Researcher: How does a binder grip a surface where greasy side chains sit among charges of both signs? That is the problem on this Petrotoga target, a thiamin/hydroxymethyl pyrimidine-binding YkoF putative domain-containing protein.

The target sequence is: MLDGTNNETKKVCDFSCSMALYPLGTDDYVRIISDAIIKLRELKNIEITVGKMNTVVKGSKEDIFKAMNLITDEAQKRGSFALNITISNVCGLT

The starting nanobody is: QVQLQESGGGLVQAGGSLRLSCAASGNTSSIFLIGWYRQAPGKEREFVAAIDDDDSTNYADSVKGRFTISRDNAKNTVYLQMNSLKPEDTAVYYCASNYAGYWGQGTQVTVSS

A model of the two together, with the target as the first chain:
């Protein structure tokens, strides 16, 4: 709803979300993290960067929270976990 | 960008062996994990084995003791040695980097009884 009067409006200030998933009490963590990321890639409106220490997701607020729900649902299927999350509204850092 | 190329698939009789290769090119310094996944017709893709940049390995329970993952750092290549193959191992095998970040095109492994 901007006075810009053009359809070039896009997500001006996307959210970024760093997620670090720690499966607990298991040697099976590579499978668990891989399964979760495979599901996360099914989401269409996010940008995903997988790092050694975390996975960063960029998108709208709505899509970021959808991603969090998805990761927690997948991890819970496999057992106990901890999930560290940092959310920022600083867009375009990359 | 990372490119992954699988090779070594084929047809083998039950009890036989195959060795798959995954050659990595492009920005290979960004790779901290290479893994193998497989997908049989009508089934979900499943994790098989992975090796990280410290040579730590992880295996799915269904392949432990039969499959061995290894790495040749000089060639940027990861190998999956598959022994004692079973018809249930029939699938397209994919290599992937960094918890399914970049994927290869897949190589077919068919194990006949």

Modeller: All structures and binding effects here are computed, not measured. Numbering runs sequentially along each chain, without an antibody scheme. The site is a target helix bearing hydrophobic V30, I33, I37 and I38 beside polar S34 and charged R31 and R41. Nearby are V50 on a strand and D27, D28, G51 and K52 in loops.

Researcher: The first round is G101→F in the binder's CDR3, where glycine only grazes target R41. What does it do to binding?

Modeller: Nothing notable; predicted binding holds steady. F101 reaches target I37, R41, I48 and V50, and its backbone bonds to R41. However, binder Y99 loses I37 and V50, and binder A100 loses its bond to R41, so gains may cancel losses. The starting design remains our reference, the best so far.

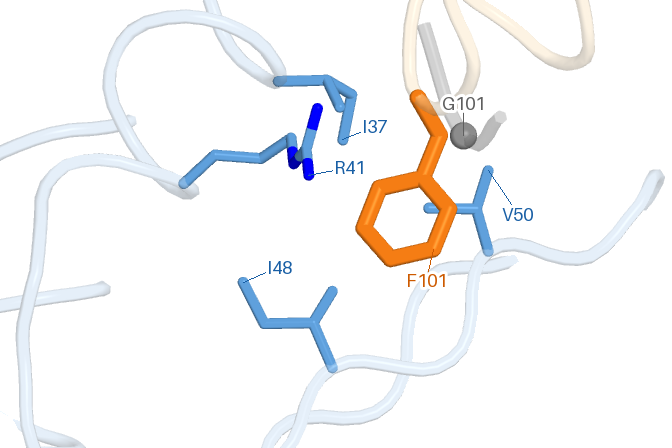
G101→F beside target I37, R41, I48 and V50, with the old side chain gray, the new one orange and target residues blue. These views use one predicted model apiece and draw its polar contacts as dashes; the description keeps to bonds found in a majority of the models.

Researcher: In CDR2, N58 touches target V30 and hydrogen-bonds to the backbone of D27. Is N58→E predicted to be the better binder?

Modeller: Yes, predicted better, and it becomes the reference. E58 lies against target D28 and V30 and bonds to the backbone of Y29, V30 and R31. Binder L33 and A50 also gain contact with V30. A helix's first turn exposes backbone NH groups, so the carboxylate probably caps them, outweighing repulsion from D28.

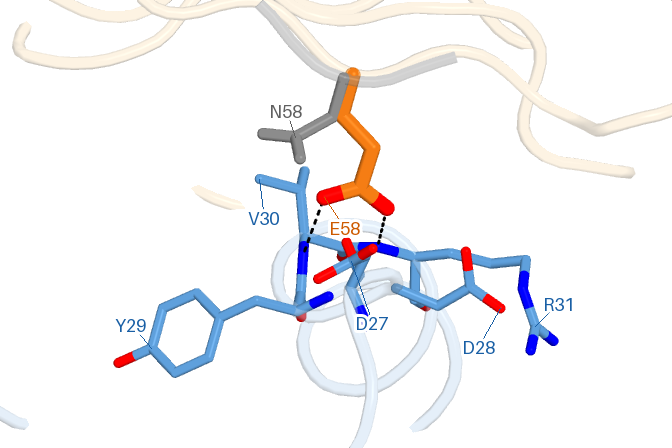
N58→E with target D27, D28, Y29, V30 and R31.

Researcher: N98 in CDR3 just brushes target V50. Is N98→E a stronger binder than the reference, or a weaker one?

Modeller: A far weaker one, as modelled. E98 makes a backbone hydrogen bond to target R41, and binder Y99 gains target S34. These contacts don't explain the drop.

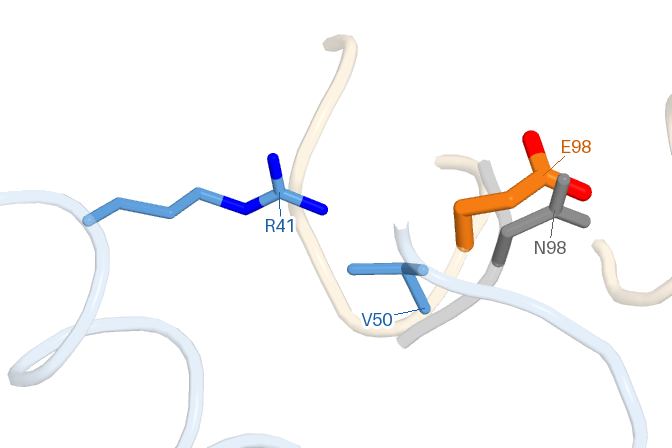
N98→E with target R41 and V50.

Researcher: L33 in CDR1 now rests against target V30. Does binding get worse or better with L33→T?

Modeller: Worse, the prediction says. Threonine keeps no stable target contact, while binder F47 loses V30 and binder Y99 loses target I37. The shorter, more polar side chain probably leaves the hydrophobic cluster around V30 incomplete.

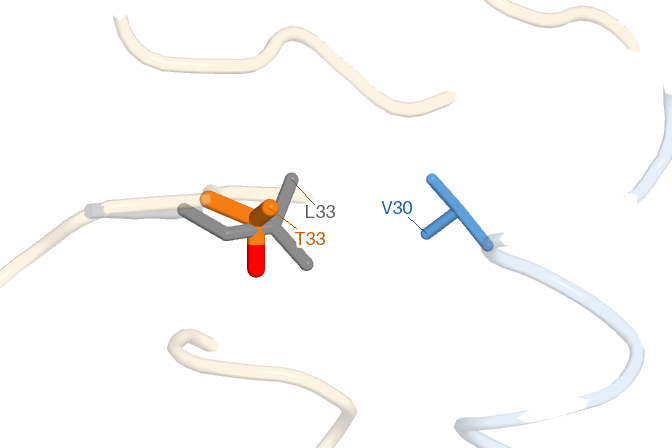
L33→T with target V30.

Researcher: Back at binder G101, with its faint contact to target R41, does G101→A make a better binder?

Modeller: No, it's predicted to be no different, so glycine stays. Alanine meets target V50 while binder Y99 lets go of target I37, which looks like another even trade.

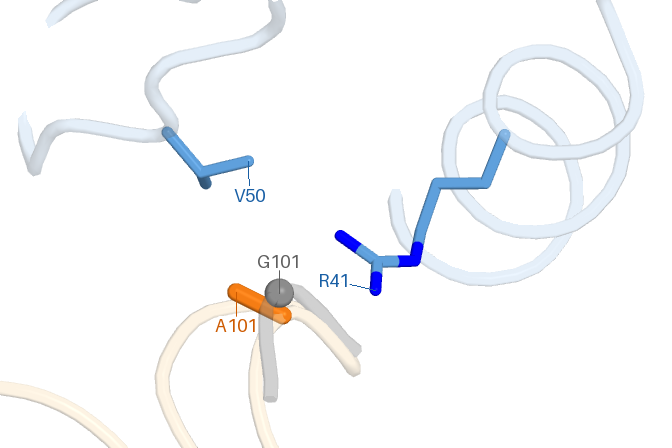
G101→A with target R41 and V50.

Researcher: Binder E58 bonds to the backbone at the start of the target helix. Would you expect E58→F to help engagement?

Modeller: No, I would expect it to hinder engagement. The ring lies against target Y29 and V30, but the hydrogen bonds disappear and binder A50 loses V30. Nonpolar contact apparently cannot replace the cap.

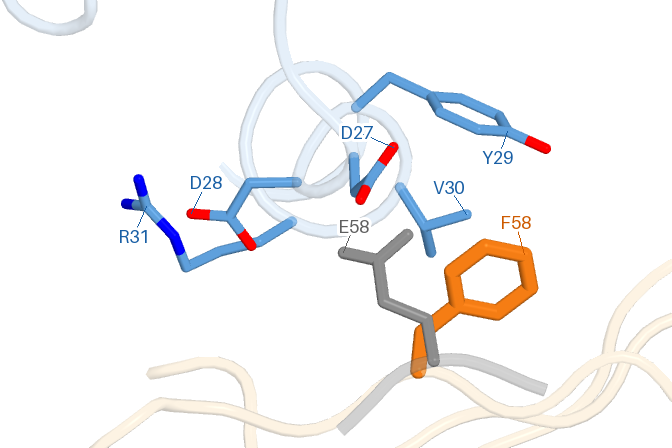
E58→F with target D27, D28, Y29, V30 and R31.

Researcher: F32 in CDR1 sits against target G51 and K52. What does F32→L do to binding?

Modeller: It weakens predicted binding. Leucine keeps K52 but loses G51. Binder S29 gains a backbone bond to K52, but binder D53 loses its salt bridge there, and Y99 swaps target V50 for Y29. Glycine leaves the target backbone exposed, and a flat ring may fit over it better than a branched chain.

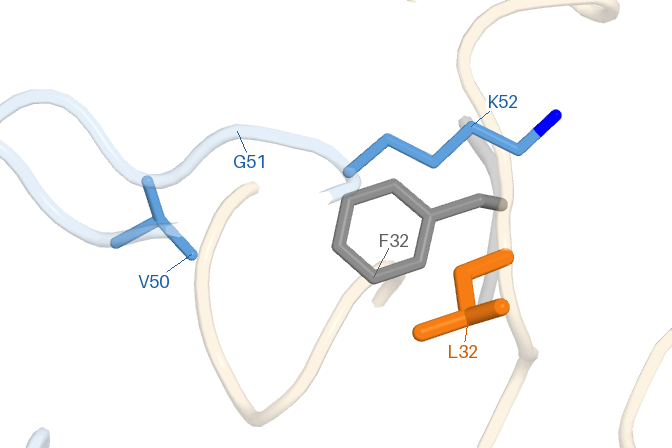
F32→L with target V50, G51 and K52.

Researcher: A100 in CDR3 touches target I38. Is A100→G predicted to be the better binder?

Modeller: Yes, predicted better, and the mutation joins N58→E in the reference. Glycine gives up I38 but makes a backbone hydrogen bond to target R41, while binder Y99 gains target S34. Extra backbone freedom may let the loop settle against the helix.

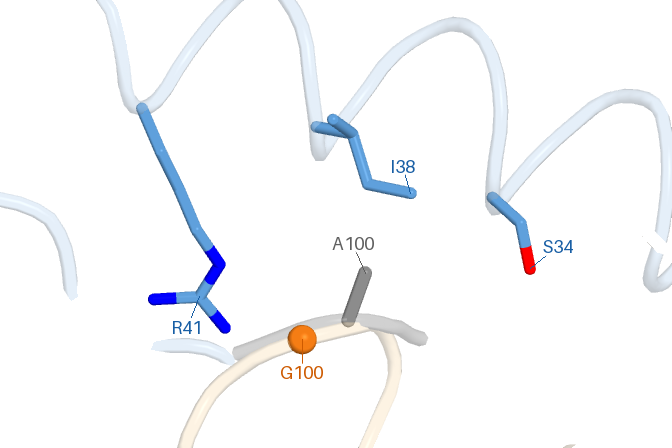
A100→G with target S34, I38 and R41.

Researcher: In this reference, binder N98 bonds through its backbone to target R41. Is N98→A stronger or weaker?

Modeller: Far weaker in the prediction, with no reliable placement on the target. Alanine has the same backbone groups, so that bond doesn't explain it. Since glutamate also fares badly, the asparagine side chain may help shape CDR3.

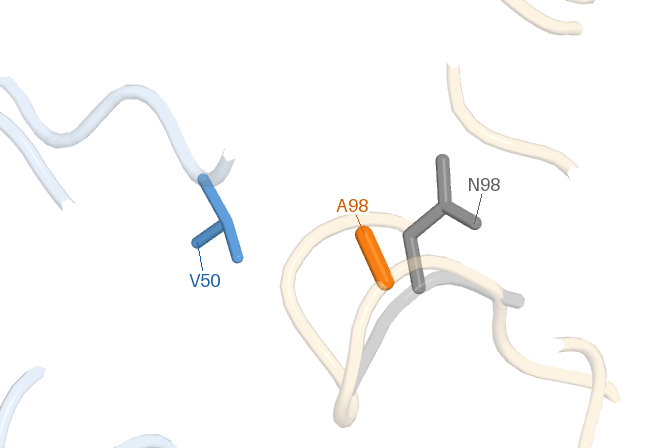
N98→A with target V50.

Researcher: Binder Y99 touches target V30, I33, S34, I37 and V50, with a backbone bond to R41. Does binding get worse or better with Y99→R?

Modeller: Better, by the prediction, and this becomes the reference. Arginine keeps all those contacts except V30 and adds a hydrogen bond to S34. Meanwhile binder Y37 loses its hold on S34, and binder G100 its bond to R41. Arginine's long stem probably covers the hydrophobic patch while its polar end satisfies the serine.

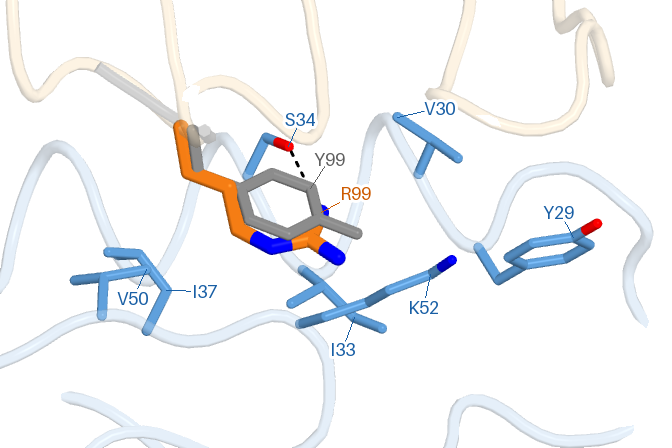
Y99→R with target Y29, V30, I33, S34, I37, V50 and K52.

Researcher: Binder E58 still bonds to the helix's first turn, close to the like charge of target D28. Does E58→L make a better binder?

Modeller: No, a far worse one is predicted, and its position on the target is uncertain. Leucine removes the repulsion, but like phenylalanine its side chain cannot accept hydrogen bonds, which supports the capping explanation.

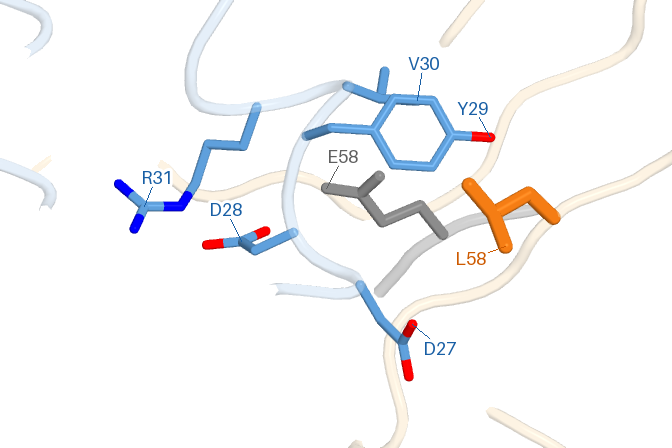
E58→L with target D27, D28, Y29, V30 and R31.

Researcher: Binder F32 now covers target V50 as well as G51 and K52. Would you expect F32→M to help engagement?

Modeller: No, it is expected to hinder engagement severely, and no trustworthy arrangement emerges. Methionine is hydrophobic but flexible, so greasiness alone seems insufficient here.

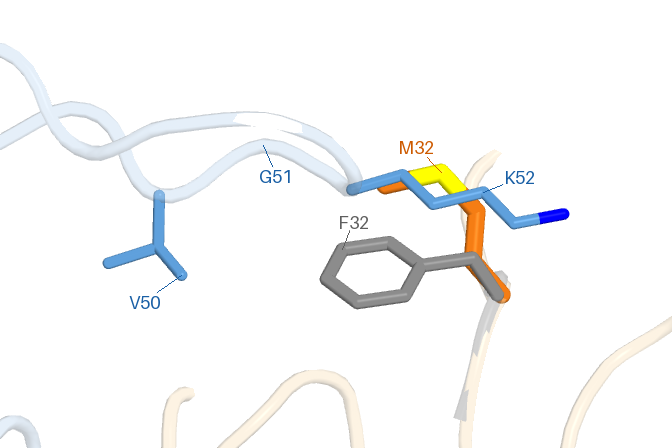
F32→M with target V50, G51 and K52, the variant laid onto the earlier design's pose.

Researcher: Binder G101 still only skims target R41. What does G101→D do to binding?

Modeller: Nothing notable; computed binding holds steady and the reference stands. Aspartate rests against R41 and forms a salt bridge with it. The cost of stripping water from both charges may offset their attraction.

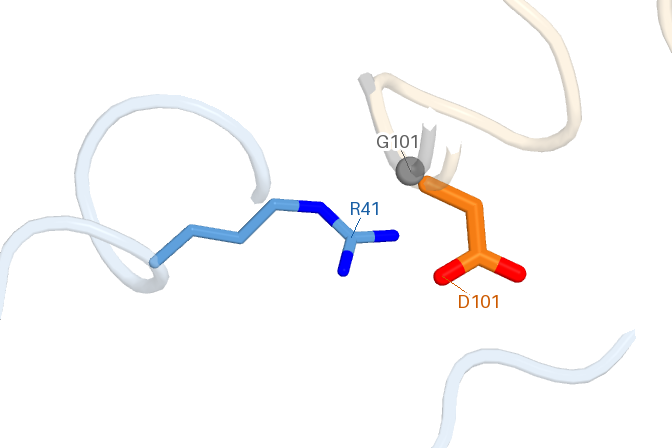
G101→D with target R41.

Researcher: This round, F32→S replaces the binder's ring over target V50, G51 and K52. Is it predicted to be the better binder?

Modeller: No, predicted far worse, with no dependable complex to inspect. Small, polar serine probably cannot cover the surface that the ring does.

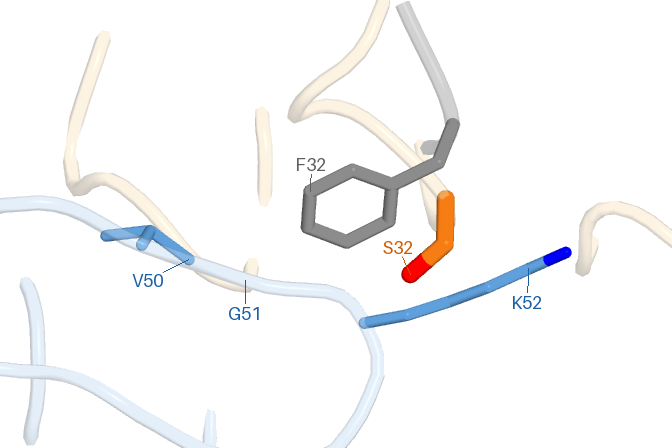
F32→S with target V50, G51 and K52.

Researcher: F32→Y adds a hydroxyl to that same ring over target V50, G51 and K52. Is it stronger than the reference, or weaker?

Modeller: Far weaker, as modelled, and the binding geometry is unresolved. The hydroxyl may lack room or a hydrogen-bonding partner, though there are no reliable contacts to confirm that.

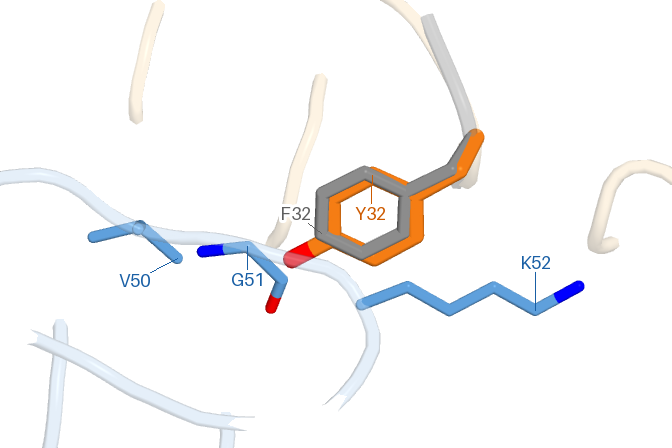
F32→Y with target V50, G51 and K52, the variant laid onto the earlier design's pose.

Researcher: Binder R99 lies along target I33, S34, I37 and V50, bonding to S34 and, through its backbone, R41. Does binding get worse or better with R99→E?

Modeller: Much worse, the prediction says. Glutamate keeps only the backbone bond, and the binder shifts. Its Y37 and F47 pick up target S34, but L33 and F47 lose target V30, and E58 no longer rests on target D28. A shorter, acidic side chain probably cannot span a patch that suits tyrosine or arginine.

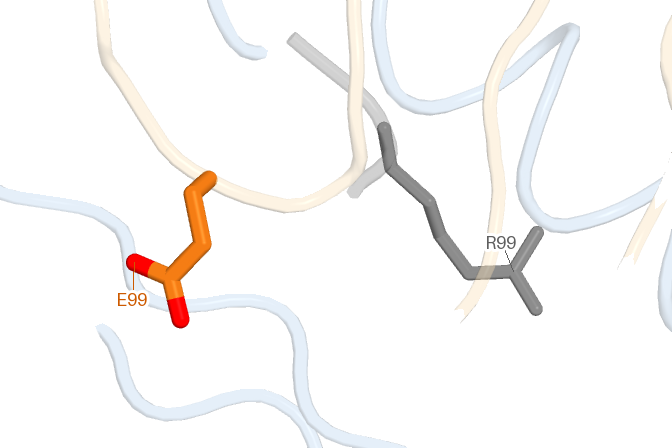
R99→E, with the old binder laid onto the new pose.

Researcher: Which design comes out best overall?

Modeller: N58→E + Y99→R + A100→G, which is predicted to bind far better than the start, with a confidently modelled interface.

Its sequence is: QVQLQESGGGLVQAGGSLRLSCAASGNTSSIFLIGWYRQAPGKEREFVAAIDDDDSTEYADSVKGRFTISRDNAKNTVYLQMNSLKPEDTAVYYCASNRGGYWGQGTQVTVSS

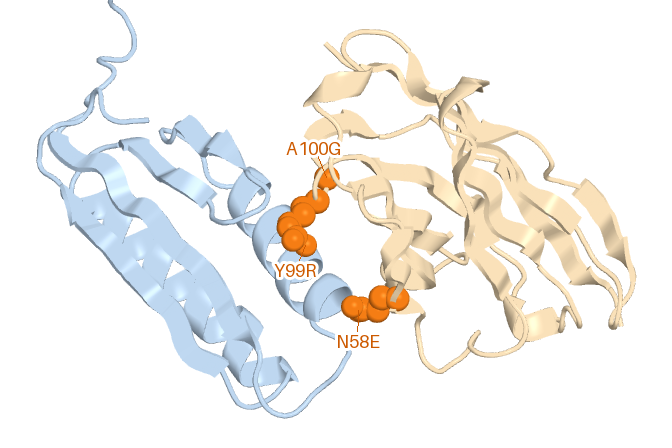
The whole final complex, with the target pale blue, the binder pale orange and the side chains that differ from the start as orange spheres.

Researcher: So what does this target want from a binder?

Modeller: The predictions favor glutamate at binder position 58 to cap the target helix, and arginine at 99 to cover target I33, I37 and V50 while bonding to S34. They favor phenylalanine at 32 over target V50, G51 and K52, and leucine at 33 against target V30. Asparagine at 98 and glycine at 100 are preferred, possibly for loop shape. Around these, binder F47 meets target V30 and R31, binder Y37 and W103 meet target I38, and binder D53 and D54 pair with target K52, though no mutation tests those binder positions.

The predictions disfavor hydrophobic replacements at 58, glutamate at 99, threonine at 33 and every substitution tried at 32 or 98, even one as similar as tyrosine for phenylalanine. At 101, neither added hydrophobic contact nor a salt bridge improves predicted binding.